Interviewer: The target is a DUF721 domain-containing protein from unclassified Acidobacteriota: MVPIQHFAGSVLAELVRRQPASKERTSFAWSLAVGPALARVTTVELDQGVLAVRAKDRRWIPEIERARDVVLQKMQQLLGRDEVKKIKTRH

The starting binder is a nanobody: EVQLVESGGGLVKPGGSLRLSCAASGFTFSDYIMAWFRQAPGKEREFVSAISSSGSAVYADSVKGRFTISRDNAKNSLYLQMNSLRAEDTAVYYCAAMKFVFGDIFNFGADVWGQGTLVTVSS

Where do they meet?

Designer: Every structure and outcome here is a prediction from modelled complexes, not a measurement. Numbering runs sequentially along each chain, without an antibody scheme. The binder's CDR2 lies against target Gln19 and helical residues around Phe28, while CDR3 reaches target Gly9, Leu32 and Leu78. CDR1 forms a salt bridge with target Arg40, and framework aromatics cover target Ile4, Phe7 and Leu15.

Interviewer: How would p.Phe100Tyr change the binder's engagement with the target?

Designer: Predicted engagement is about unchanged, so Phe100 stays. This CDR3 ring rests against target Leu32, Val34, Gly35 and Pro36. The more polar tyrosine keeps only Gly35 and Pro36, at no evident cost.

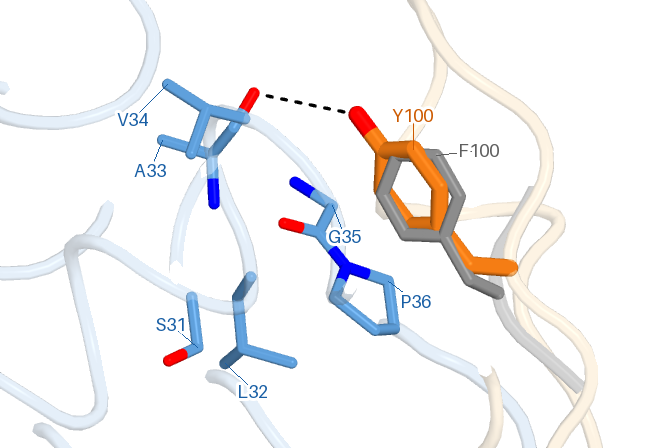
The p.Phe100Tyr edit, with the old side chain gray, the new one orange and target residues Ser31 to Pro36 blue. The close-ups each come from a single predicted structure, whose polar contacts are dashed; a bond that most other predictions lack is treated as absent in the text.

Interviewer: Were the binder to carry p.Gly109Gln, how would it fare?

Designer: Likely on par with the start, which remains the working design. This CDR3 glycine has no stable target contact, and glutamine only grazes target His6 and Phe7, apparently adding little.

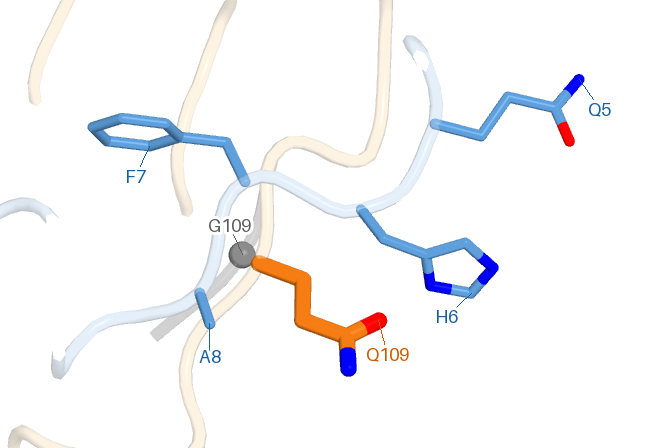
The p.Gly109Gln edit beside target Gln5, His6, Phe7 and Ala8.

Interviewer: Before I order p.Gly55Leu/p.Tyr59Phe, what does it do to binding?

Designer: It is predicted to be neutral and is not kept. In CDR2, Leu55 gives up glycine's faint contact with target Glu24. Binder residue 59 hydrogen-bonds to target Gln19 through its backbone, so that bond survives removal of the hydroxyl.

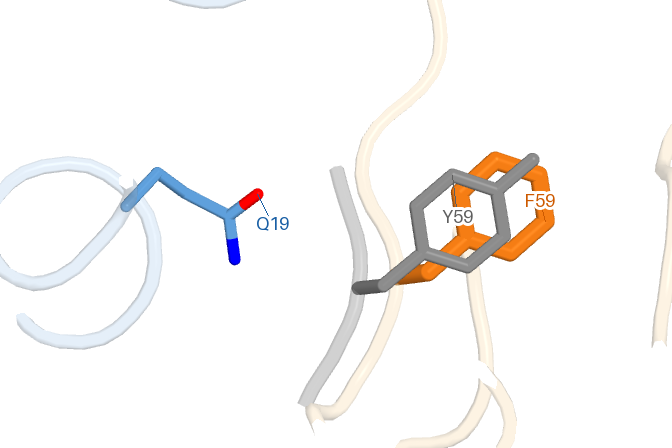
The p.Tyr59Phe edit beside target Gln19.

Interviewer: How would swapping the working design for the p.Val58Leu variant affect our hit?

Designer: It is a predicted improvement and becomes the working design. Valine in this CDR2 position touches target Gln19 and Phe28. Leucine keeps both and reaches Val16, so the extra carbon probably fills a hydrophobic patch more fully. Elsewhere, binder Ile33, Ala35 and Phe37 pick up target Leu12, Phe7 and Ile4, respectively.

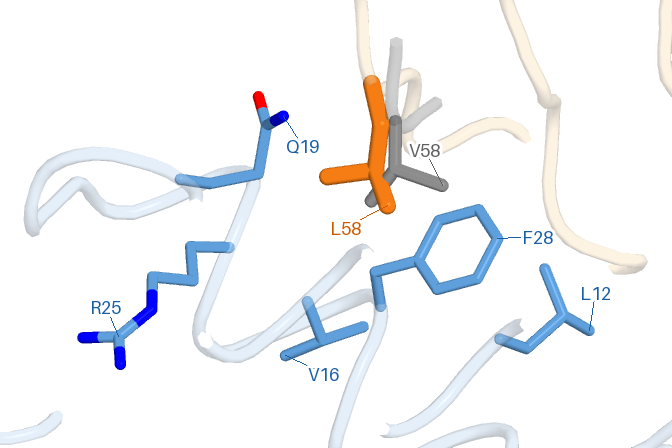
The p.Val58Leu edit among target Leu12, Val16, Gln19, Arg25 and Phe28.

Interviewer: Should p.Ala35Val/p.Ala57Val/p.Ala96Ser count as an upgrade, a downgrade or neither?

Designer: A predicted downgrade, so it is dropped. Ala35 in CDR1 and Ala96 in CDR3 both touch target Phe7, and neither replacement does. CDR2 residue 57 stays marginal. The binder shifts, losing other contacts, including its Met98 against target Ala8. Disturbed packing near the target's N-terminus may be responsible, but no single edit can be blamed.

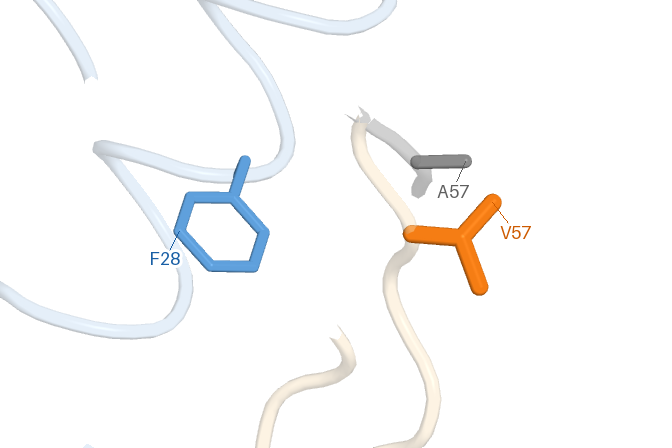
The p.Ala57Val edit beside target Phe28.

Interviewer: My colleague wonders how p.Ser54Asn/p.Phe106Tyr compares with the working design. Your opinion?

Designer: It is predicted to bind more strongly, and both edits carry forward. In CDR2, Ser54 hydrogen-bonds to target Ser31. Asparagine's longer amide instead bonds to both backbone and side chain of target Ser27 and rests against Ala39, while binder Ser56 also bonds to Ser27. In CDR3, Tyr106 loses phenylalanine's contacts with target Ala13 and Gln77. The polar network is a plausible explanation, though this trial does not separate the edits.

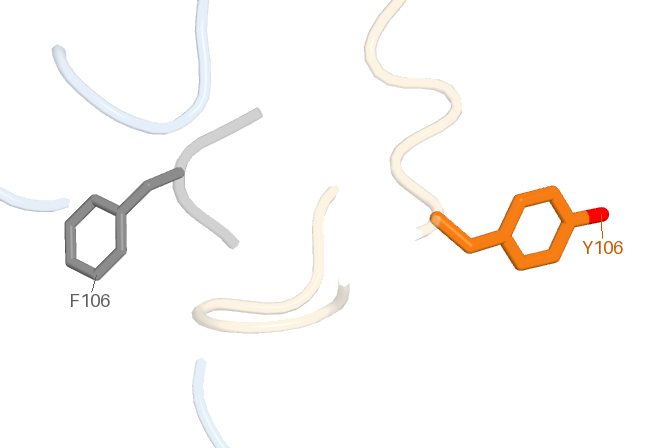
The p.Phe106Tyr edit, with the old binder laid onto the new pose and no target residue close enough to draw.

Interviewer: How would p.Ala35Met/p.Ile105Asp change engagement?

Designer: It strengthens predicted engagement, and both edits join the working design. The contacts do not explain why. Met35 loses alanine's contact with target Phe7, and CDR3 residue 105 has no lasting contact in either form. Binder Trp113 gains target Ile4, but binder Ala96 and Asp111 lose their hold around target Phe7.

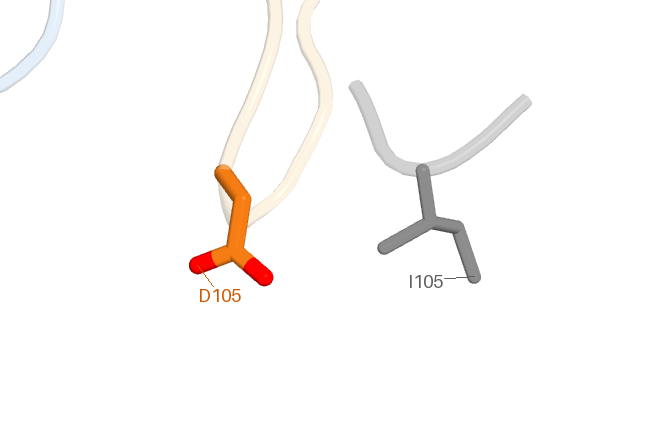
The p.Ile105Asp edit, with the old binder laid onto the new pose and no target residue near enough to show.

Interviewer: Were the binder to carry p.Phe102Gln, how would it fare?

Designer: Likely worse than the working design, so Phe102 stays. This CDR3 ring nestles among target Leu32, Ala33, Lys74 and Leu78. Glutamine holds none of them, and the binder repositions. A flexible polar amide seems a poor substitute for a ring between these helices.

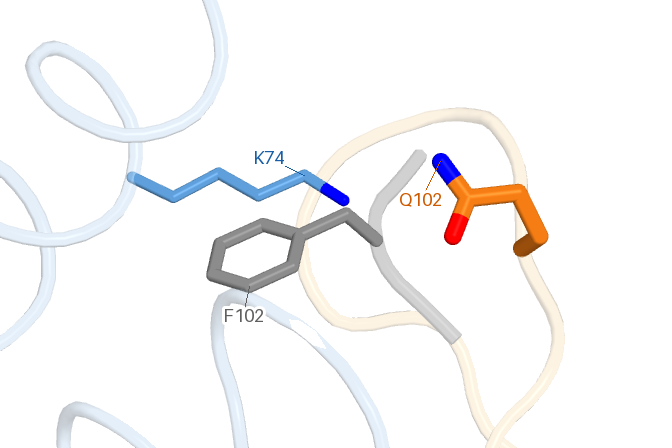
The p.Phe102Gln edit near target Lys74, with the old binder laid onto the new pose.

Interviewer: Before p.Ser52Thr/p.Tyr59Glu/p.Phe108Arg goes on the order sheet, what happens to binding?

Designer: Predicted binding suffers badly, and the set is dropped. In CDR2, Thr52 still touches target Phe28 but lacks serine's hydrogen bond to Ser31, and Glu59 loses the backbone bond to target Gln19. In CDR3, Arg108 gains a backbone bond to target Gly9. The pose moves, and binder Asn54 and Ser56 lose their bonds to target Ser27. Those CDR2 losses probably outweigh the gains, whichever edit causes them.

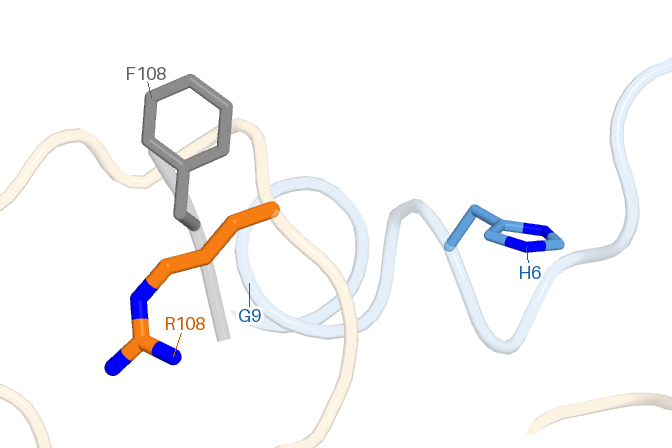
The p.Phe108Arg edit beside target His6 and Gly9.

Interviewer: What would swapping in the p.Asn54Tyr variant do for our hit?

Designer: It is a large predicted setback, so Asn54 stays. Tyrosine lies against target Ser31, Gly35 and Pro36, abandoning the bonds to Ser27. The binder shifts, and its Ser30 and Asp31 release target Arg40. Aromatic bulk apparently cannot replace the compact amide's hydrogen bonding.

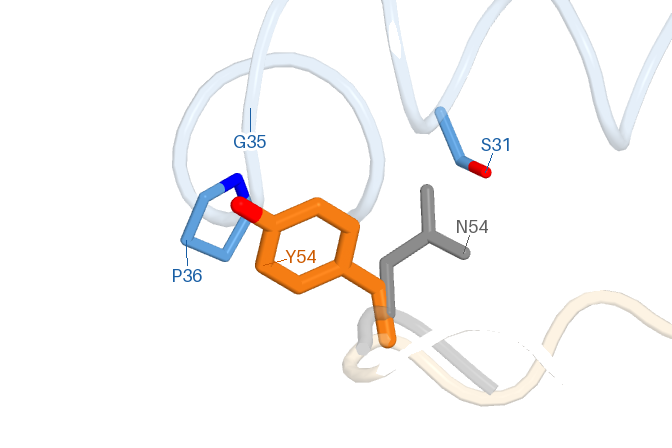
The p.Asn54Tyr edit beside target Ser31, Gly35 and Pro36, with the old binder laid onto the new pose.

Interviewer: How should we grade p.Asp31Tyr/p.Asp111Ala against the working design?

Designer: As a lateral move in the predictions, and it is not kept. In CDR1, Tyr31 stays against target Pro36 and trades the salt bridge with Arg40 for packing, which may compensate. Binder Ser30 also loses its bond to that arginine. In CDR3, Asp111 has no stable contact, and alanine merely brushes target Phe7.

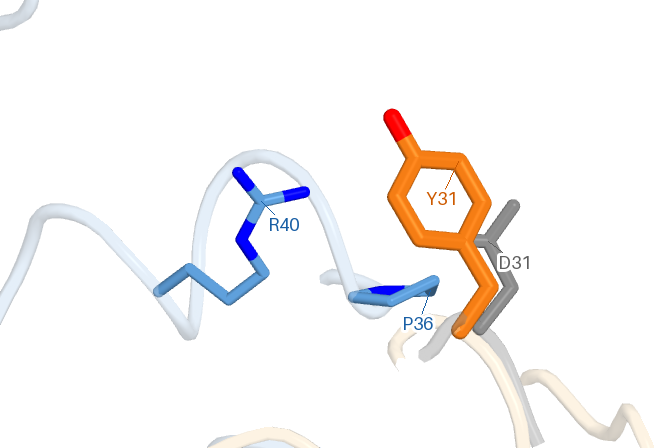
The p.Asp31Tyr edit beside target Pro36 and Arg40.

Interviewer: My colleague asks how p.Ser53Thr/p.Leu58Ile/p.Asp104Asn compares. What is your view?

Designer: It is expected to bind more strongly and becomes the working design. Ile58 retains target Val16, Gln19 and Phe28 and adds Leu15, so its branching may suit that patch. Thr53 in CDR2 touches target Pro36 as serine does, and Asn104 in CDR3 comes just within reach of target Lys74. Binder Trp113 gains a hydrogen bond to the backbone of target Gln5. The credit belongs to the set.

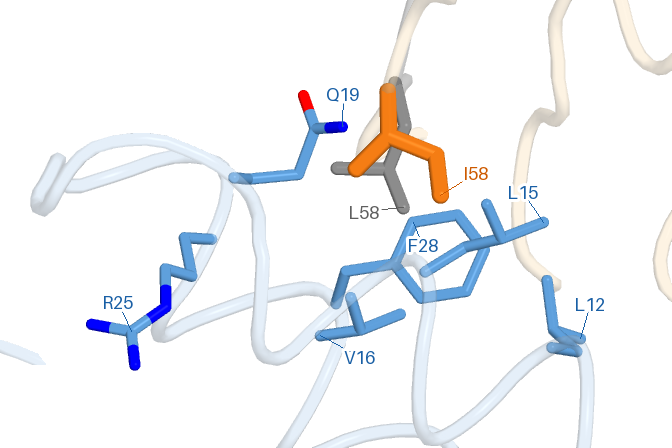
The p.Leu58Ile edit among target residues including Leu15, Val16, Gln19 and Phe28.

Interviewer: How would p.Asn54Gly/p.Ile58Leu/p.Asn104Asp change engagement?

Designer: It greatly weakens predicted engagement and is dropped. Binder Leu58 lets go of target Leu15, and Asp104 loses the faint touch on target Lys74. Gly54 has no side chain to bond with target Ser27, and binder Ser56 loses its bond there too. Since the other edits restore residues of an earlier working design, glycine is the main suspect, though it is not isolated.

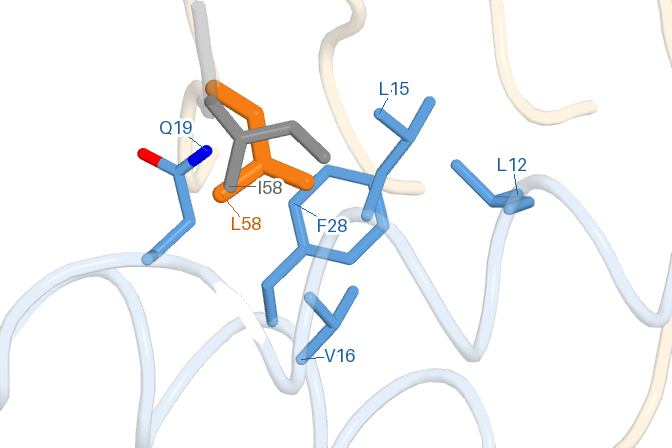
The p.Ile58Leu edit among target Leu12, Leu15, Val16, Gln19 and Phe28.

Interviewer: Were the binder to carry p.Tyr59Phe alone, how would it fare?

Designer: Likely on par with the working design, which keeps Tyr59. The backbone bond to target Gln19 again persists, suggesting that the hydroxyl is dispensable. Binder Trp113 loses its contacts with target Gln5 without an evident penalty.

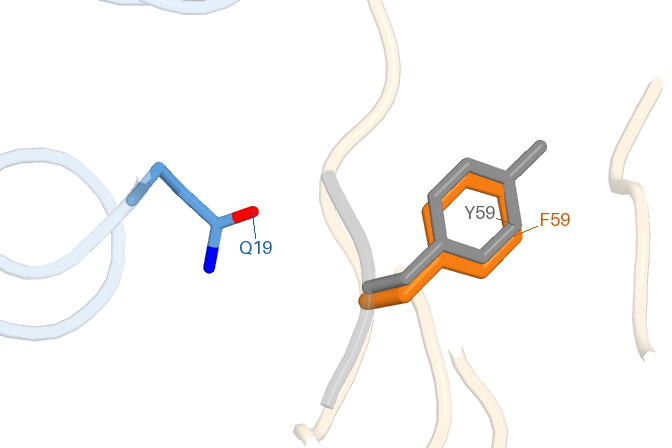
The p.Tyr59Phe edit next to target Gln19.

Interviewer: Before I order p.Met98Ala, what should I expect?

Designer: Predicted binding suffers, so Met98 stays. This long, flexible CDR3 side chain lies along target Phe7, Ala8 and Gly9. Alanine holds none of them, presumably because it is too short to cover that nonpolar stretch.

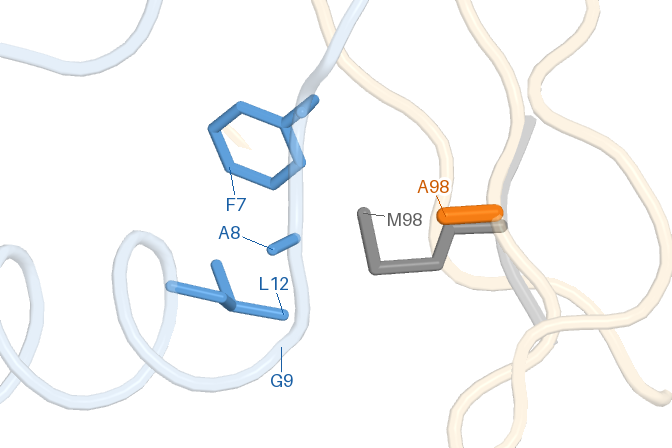
The p.Met98Ala edit beside target Phe7, Ala8, Gly9 and Leu12.

Interviewer: Would swapping to p.Asp31Ser/p.Phe102Tyr change our hit?

Designer: It is a lateral change by prediction and is not adopted. Binder Ser31 keeps target Pro36 but loses the Arg40 salt bridge, which therefore seems inessential. Tyr102 preserves phenylalanine's packing against target Ala13, Leu32, Lys74, Gln77 and Leu78, along with its backbone bonds to Leu32 and Lys74. Either ring appears to fit.

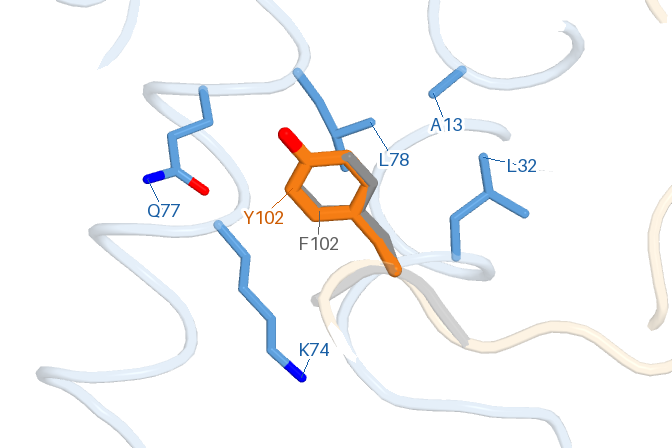
The p.Phe102Tyr edit among target Ala13, Leu32, Lys74, Gln77 and Leu78.

Interviewer: Should p.Ser56Ile be considered an upgrade, a downgrade or neither?

Designer: A large predicted downgrade, so Ser56 stays. Isoleucine keeps this CDR2 position against target Ser27 and Phe28 and adds Glu24, but has no hydroxyl to bond with Ser27. Binder Asn54 and Ser52 also lose their bonds to target Ser27 and Ser31, respectively. The bulkier side chain seems to disrupt the whole network.

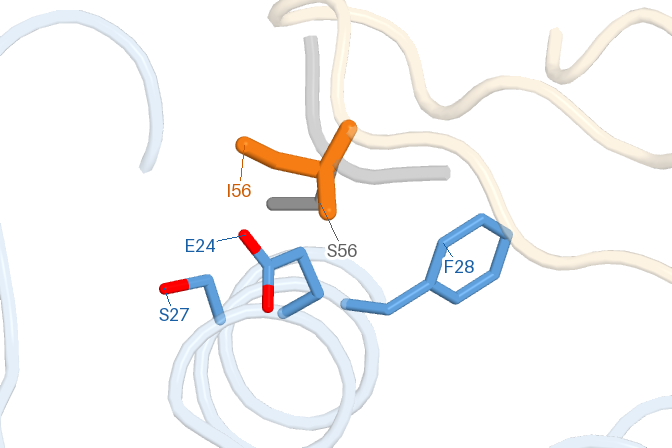
The p.Ser56Ile edit beside target Glu24, Ser27 and Phe28.

Interviewer: What should I tell my colleague about p.Thr53Trp/p.Tyr59His/p.Phe100Gln?

Designer: It is predicted to bind far more poorly and is dropped. Trp53 spreads beyond target Pro36 onto Ser31, Leu32 and Gly35, while His59 keeps the backbone bond to target Gln19. Gln100 loses target Leu32 and only skims Gly9. The pose changes, and binder Asn54 exchanges its bonds with target Ser27 for the backbone of Ala39. Crowding in CDR2, lost CDR3 packing or both could explain the result.

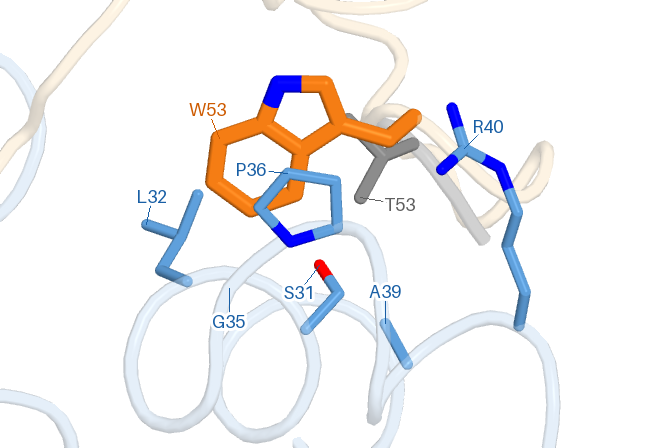
The p.Thr53Trp edit among target Ser31, Leu32, Gly35, Pro36, Ala39 and Arg40.

Interviewer: Which design comes out best overall?

Designer: The one carrying p.Ala35Met/p.Ser53Thr/p.Ser54Asn/p.Val58Ile/p.Asp104Asn/p.Ile105Asp/p.Phe106Tyr. It is predicted to be far better than the start, and its interface is modelled with confidence. Its sequence is: EVQLVESGGGLVKPGGSLRLSCAASGFTFSDYIMMWFRQAPGKEREFVSAISTNGSAIYADSVKGRFTISRDNAKNSLYLQMNSLRAEDTAVYYCAAMKFVFGNDYNFGADVWGQGTLVTVSS

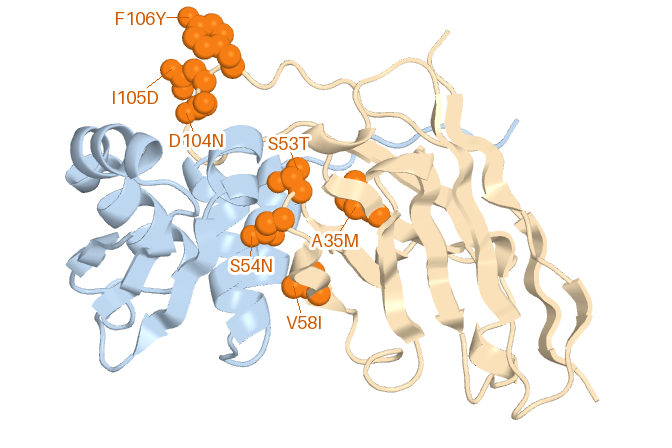
The whole final complex, with the target pale blue, the binder pale orange and side chains that differ from the start as orange spheres.

Interviewer: What does this target want from a binder?

Designer: The predictions favor compact polar side chains in CDR2, with Asn54 and Ser56 bonding to target Ser27, and Ser52 to target Ser31. Every large setback loses the bonds between binder residue 54 and target Ser27.

Around that network, they favor hydrophobic packing: Ile58 against target Leu15, Val16 and Phe28, a long side chain like Met98 along target Phe7 to Gly9, and an aromatic ring at binder position 102 between target Leu32 and Leu78. Binder Phe100 and framework Phe37, Phe47 and Trp113 extend that surface.

They appear tolerant of losing the salt bridge at binder position 31 or the hydroxyl at 59. They argue against bulky replacements at 54 or 56, trimming 98 to alanine, and exchanging the ring at 102 for a polar amide.